Side-chain replacements in a minibinder against a bacterial antibiotic biosynthesis monooxygenase

Target sequence: MSNALTWIVLMSVRDGELDNARTLMREMVESTQAEPGTLAYEWFLTEDSSTCHLYERYADSDAAMVHIGTFGQKYAERFMGCFEPTNVHVYGEPSAEARTALDEFDATYFGTFGGFFR

Starting binder, 82 residues: KKLSISFKFYIFAFKQFFKRVKRGGKPSDKTLEEVIEALERFEEFIEDGGLDEKKREKFRKKFREFREKFEKIKERREEKKR

Computed backbone of the complex, before any changes:
Amino acid sequence: MSNALTWIVLMSVRDGELDNARTLMREMVESTQAEPGTLAYEWFLTEDSSTCHLYERYADSDAAMVHIGTFGQKYAERFMGCFEPTNVHVYGEPSAEARTALDEFDATYFGTFGGFFR
Amino acid sequence: KKLSISFKFYIFAFKQFFKRVKRGGKPSDKTLEEVIEALERFEEFIEDGGLDEKKREKFRKKFREFREKFEKIKERREEKKR
Repeated sequence: MSNALTWIVLMSVRDGELDNARTLMREMVESTQAEPGTLAYEWFLTEDSSTCHLYERYADSDAAMVHIGTFGQKYAERFMGCFEPTNVHVYGEPSAEARTALDEFDATYFGTFGGFFR
Repeated sequence: KKLSISFKFYIFAFKQFFKRVKRGGKPSDKTLEEVIEALERFEEFIEDGGLDEKKREKFRKKFREFREKFEKIKERREEKKR
């Protein structure tokens, strides 16, 4: 029933870049808070800070496209200086446009099997 | 597949940068520094990343394309400063 689109970016933190990663993360969180269609945007670290997972949830594919555009416009270059992405797992039913964009990241797609989100 | 995803993120970043410039964007000095640092990391990743030679050559070609485009942008920027 939901048009929501969720994904997780799995990545390592580059050696010696944790302080830069933290600064960048805070900037991206602040920017993303202004996006009306972004429902969740949460960054998680392992205790040794070597591995980072970024959980993102969007009201629909159009909201997801807004965020991807901002990432490309403002943050992608710095992101690659701080992190080494290893997986992108996408949950839900992306629009054709969103799927084309997420395919650029070689995403793995998981369609809805059951459950709910409020 | 890990190494492939990181290469995809680099390629995305460079394509977006060049798209902005093609549409009339005027990159700041800070942005230019960030892009050249990303290009240097991309090159290092290509050479150090454990790729087979076929894949490595594919990404070297991409790197050369991006590097050439970047140098043309720097060249035009220097002309406008005059």

In the starting design, the binder's first helix made most of the interface. Its F9 and F12 lay against a largely hydrophobic target surface that included F71, A76, M80 and F105, and its N-terminal end ran beside the target strand at P85 to N87. The second helix reached the target's charged R14, E17, E77 and R78.

All structures and binding changes here came from a prediction model's assessment of each variant, and none was measured. Each round was compared with the reference, the best design up to that point.

Round 1. For the S4V variant, predicted binding deteriorated sharply. Binder S4, in helix 1, had only grazed target D106, and the valine variant could not be placed reliably. Valine lacks a hydroxyl and suits helices poorly, but so faint a contact hardly explained the loss.

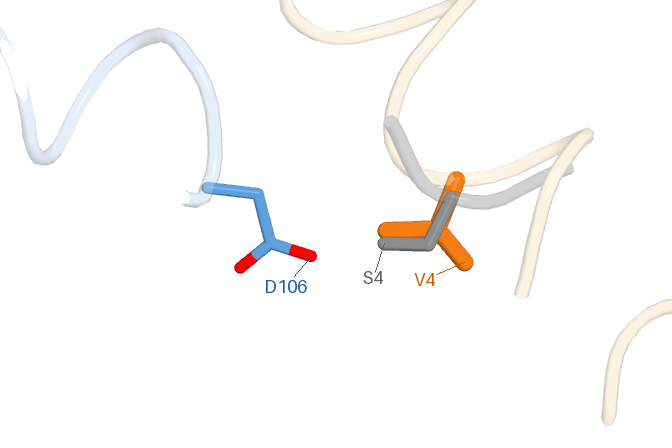
S4V beside target D106, with the old side chain gray, the new one orange and target residues blue. Dashes in these pictures mark polar contacts in a single prediction; a bond that most other predictions lack is treated as absent in the text.

Round 2. K2F was judged strongly detrimental to predicted binding. Binder K2, in the N-terminal loop, had rested against target T86; with phenylalanine, the model found no dependable arrangement. This polar edge may have suited a flexible, charged side chain better than a ring.

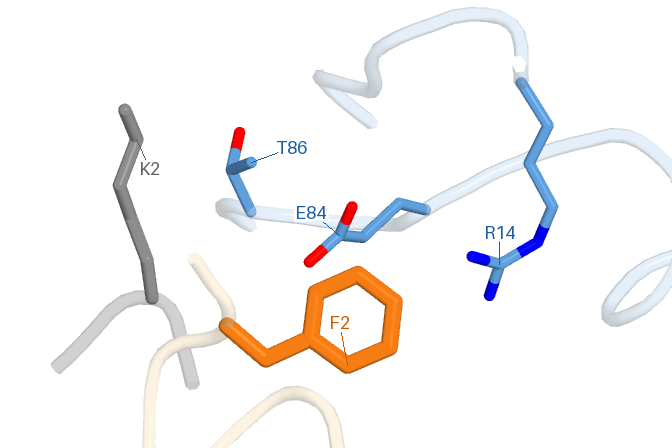
K2F laid onto the earlier design's pose, with target R14, E84 and T86.

Round 3. Per the model, binding after K2P fell far below the reference. Proline only brushed target T86, where lysine had made fuller contact. Losing lysine's reach and charge was a plausible cause shared with round 2.

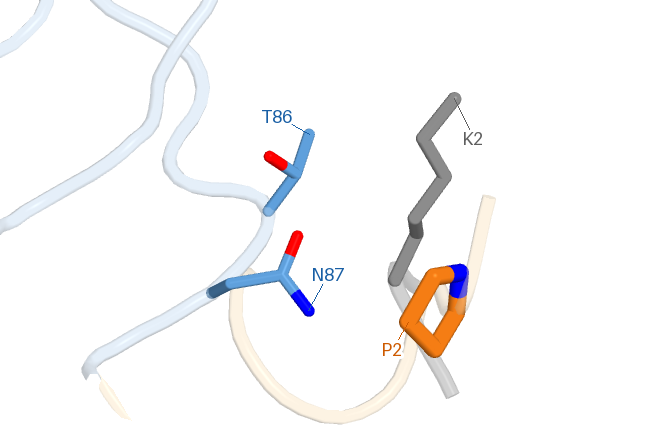
K2P with target T86 and N87.

Round 4. Carrying F12V, the binder was predicted to bind much worse. Its F12 had nestled among target I68, F71, G72, A76 and F105, and the variant's position was uncertain. Valine was probably too small to fill that hydrophobic space.

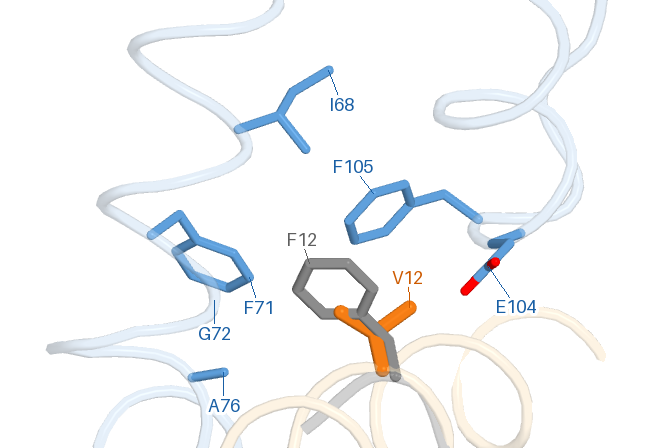
F12V with target I68, F71, G72, A76, E104 and F105.

Round 5. The computed outcome of Q16N was an improvement. Both amides lay against target G72 from helix 1. The shorter one may have fitted better over glycine, which lets a partner approach closely, but the unchanged contact left the gain unexplained. Q16N entered the reference.

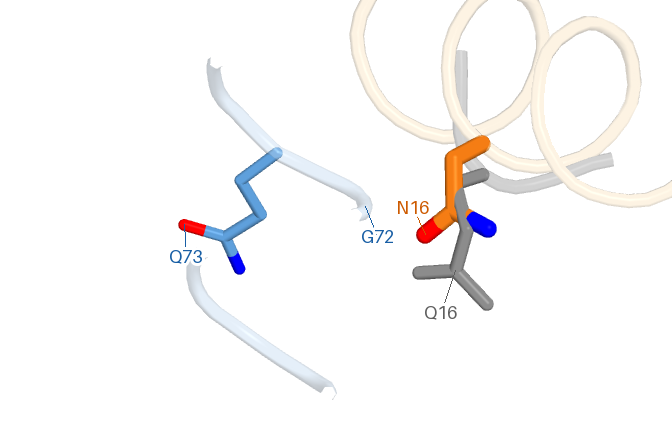
Q16N with target G72 and Q73.

Round 6. For the I5Y+F12Y variant, modelled binding dropped steeply. Binder I5 had covered target P85, T86, N87 and D106, while F12 occupied the hydrophobic patch. No trustworthy placement emerged. Crowding at position 5 or a buried hydroxyl at 12 could have been responsible; the pair did not separate them.

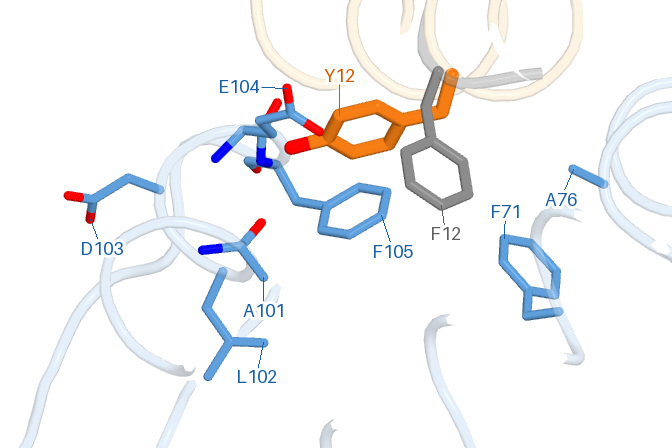
F12Y laid onto the earlier design's pose, with target F71, A76 and A101 through F105.

Round 7. E34K was assessed as detrimental to predicted binding. Binder E34, in helix 2, had leaned on target R78, whereas lysine kept no lasting contact, perhaps repelled by the arginine. A new contact between binder F45 and target E84 did not compensate.

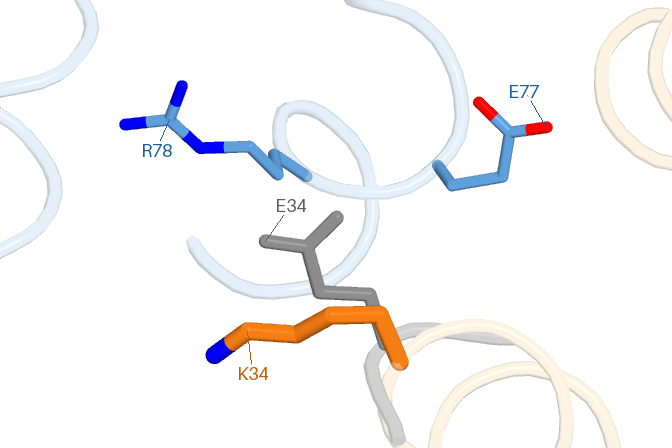
E34K with target E77 and R78.

Round 8. In the model, binding after K1S stayed about level. Neither residue at the binder's tip held a steady contact with the target, so the lost charge probably mattered little. K1 was retained.

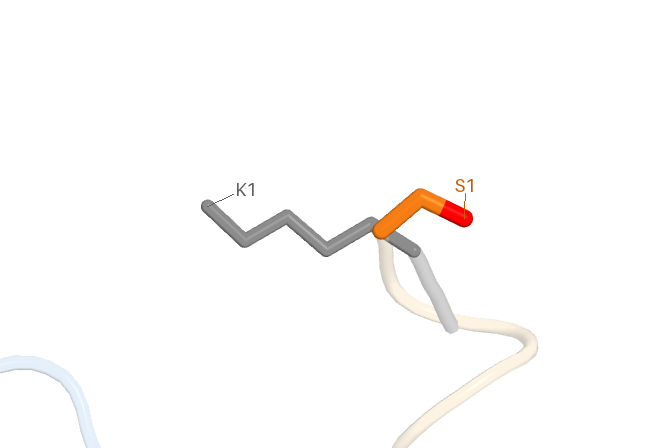
K1S, with no target residue close enough to be drawn.

Round 9. Carrying F45Y, the binder was expected to bind much like the reference. Binder F45, in helix 2, had skimmed target E84; tyrosine made fuller contact and hydrogen-bonded to it. That bond may merely have replaced bonds to water. F45 stayed.

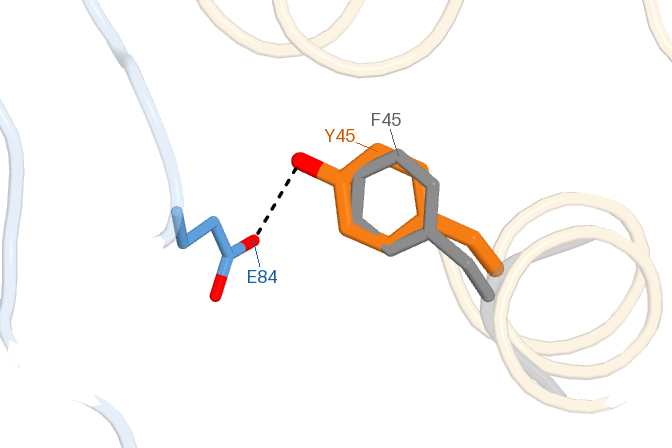
F45Y with target E84.

Round 10. The predicted result of Y10F was a large loss. Binder Y10 had hydrogen-bonded to target R14 and rested on M80. Phenylalanine lost the bond and scarcely reached M80. The salt bridge from binder R41 to target E17 also vanished, although binder F17 gained contact with target E77. The hydroxyl seemed to anchor this side of the interface.

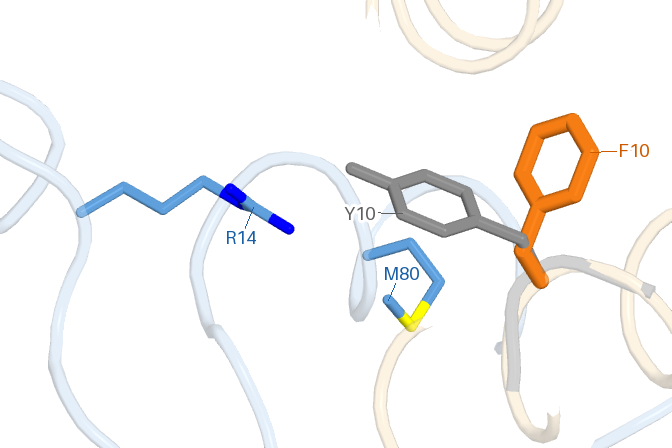
Y10F with target R14 and M80.

Round 11. For the V35N variant, computed binding weakened. Asparagine in helix 2 kept valine's contact with target E77 and added a hydrogen bond to it, but binder R41 lost its salt bridge to target E17. A local gain had apparently come at a cost elsewhere.

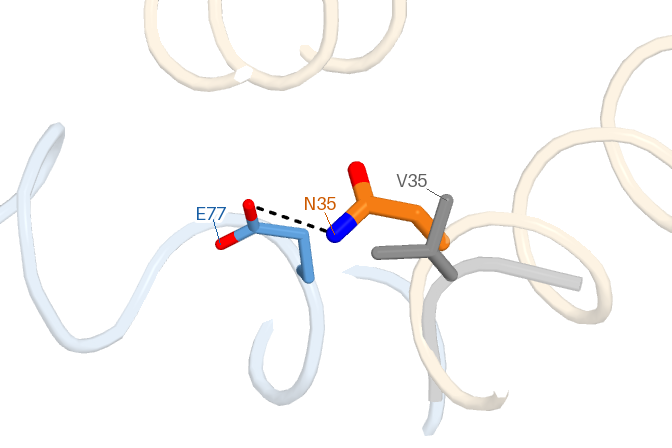
V35N with target E77.

Round 12. The model's verdict on R20Q was unfavorable. Binder R20 had formed a salt bridge with target E77 and hydrogen bonds to the backbone of G72 and Q73. Glutamine kept only the contact against Q73, presumably lacking the length and charge for the rest.

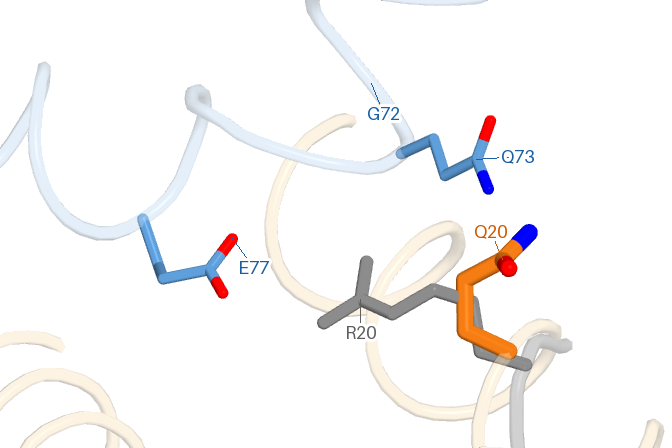
R20Q with target G72, Q73 and E77.

Round 13. Per the model, binding after I5T moved upward. Threonine preserved isoleucine's packing against target P85, T86 and N87, and hydrogen-bonded to the T86 backbone and to D106. A compact, branched side chain with a hydroxyl seemed well matched to this polar rim. I5T joined Q16N in the reference.

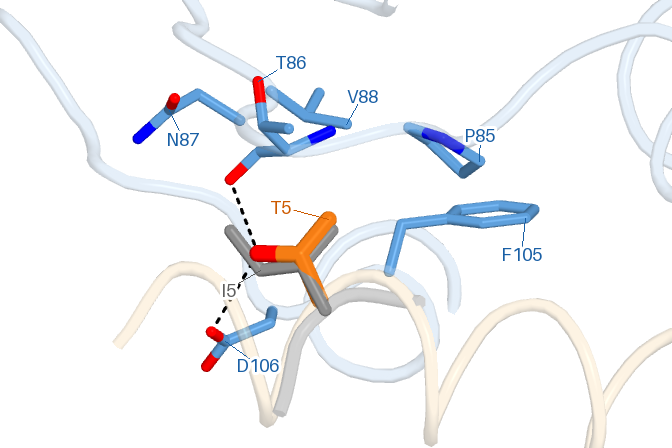
I5T with target P85 through V88, F105 and D106.

Round 14. Carrying F12N+E34R, the binder was predicted to bind far worse, and its placement was unresolved. Binder F12 had filled the hydrophobic patch, and E34 by now formed a salt bridge with target R78. The pair removed the ring and reversed the charge. Rounds 4 and 7 suggested that either could hurt.

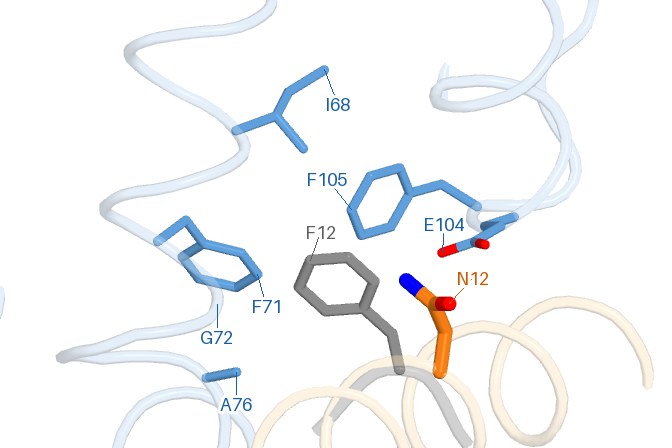
F12N laid onto the earlier design's pose, with target I68, F71, G72, A76, E104 and F105.

Round 15. The modelled outcome of S6K+F45K was a loss. Binder S6 had hydrogen-bonded to the backbone of target P85; lysine instead formed a salt bridge with E84, while position 45 lost its slight touch there. Binder K1 and K2 gained contacts with target T86, and K8 with D106, but R20, E34 and V35 lost packing against target Q73, R78 and E77, respectively. The binder may have tilted toward its N-terminus, though neither replacement could be singled out.

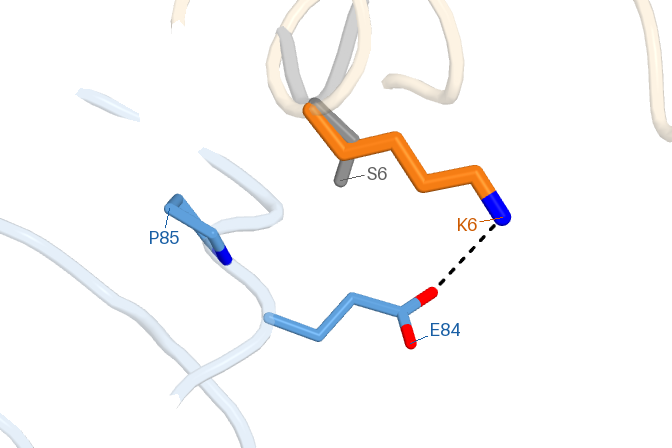
S6K with target E84 and P85.

Round 16. For the E34Y+I36E variant, predicted binding improved. Tyrosine exchanged glutamate's salt bridge with target R78 for a hydrogen bond and lay against both E77 and R78. Binder position 36 had no steady target contact before or after. The ring's broader coverage was a plausible cause, but I36E could have contributed indirectly. Both were carried forward.

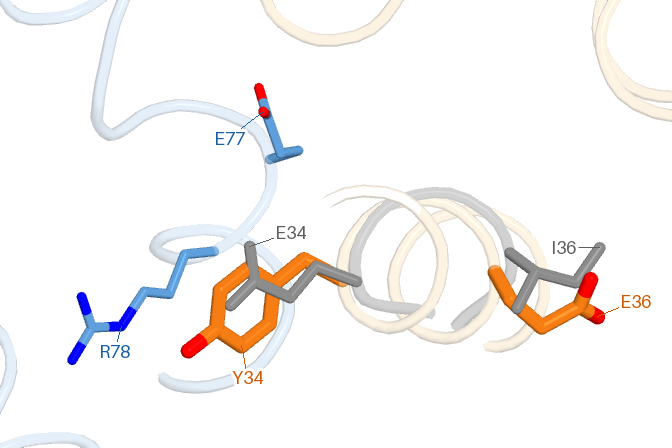
E34Y+I36E with target E77 and R78.

Round 17. K2H+Y34Q was judged detrimental to predicted binding. In this reference, binder K2 had a backbone hydrogen bond with target T86, a salt bridge and hydrogen bond with D106, and a hydrogen bond to T108. Histidine merely rested on T86. Glutamine at 34 still touched target R78 but lost the hydrogen bond and the E77 contact. Either loss could have mattered.

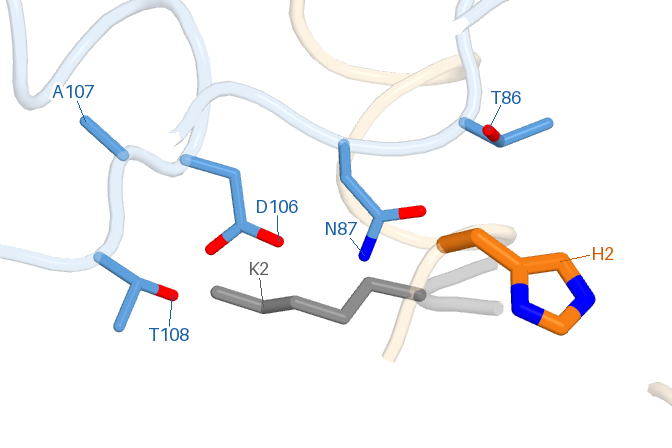
K2H with target T86, N87, D106, A107 and T108.

The best design was that of round 16, I5T+Q16N+E34Y+I36E. It was predicted to bind far better than the start, with a confidently modelled interface.

Final sequence: KKLSTSFKFYIFAFKNFFKRVKRGGKPSDKTLEYVEEALERFEEFIEDGGLDEKKREKFRKKFREFREKFEKIKERREEKKR

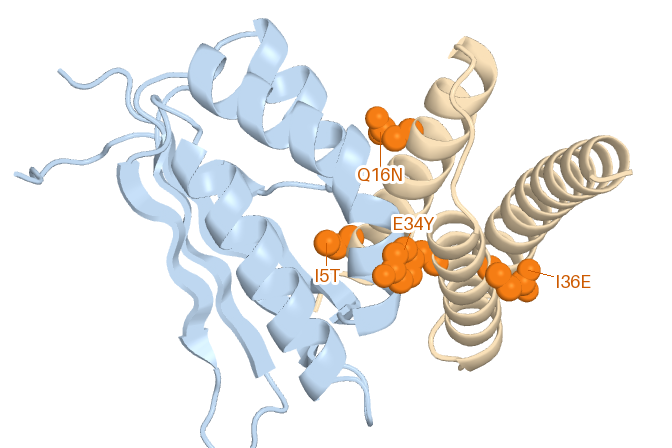
The final complex, target pale blue and binder pale orange, with side chains that differ from the start as orange spheres.

For this target, the predictions favored a hydrophobic center on the binder's first helix. F12 covered the target surface around I68, F71 and F105, and every variant that altered it fared much worse. F9, never varied, lay against target F71, F79, M80, P85, V88 and F105.

Around that center, they favored specific polar partners: lysine at binder position 2 and threonine at 5 for target T86 and D106, tyrosine at 10 for R14, the short amide of asparagine at 16 over G72, and arginine at 20 for E77 and the nearby backbone. The best design also kept serines at 4 and 6, hydrogen-bonded to target D106 and the P85 backbone. On helix 2, the model preferred valine at 35 and, tested together with E36, tyrosine at 34 across target E77 and R78.

The predictions argued against shrinking F12, removing the hydroxyl at binder position 4 or 10, replacing K2, or facing target R78 with a positive charge. Positions 1 and 45 tolerated the single replacements tried. An added hydrogen bond or salt bridge did not by itself raise predicted binding, particularly when established contacts were lost elsewhere.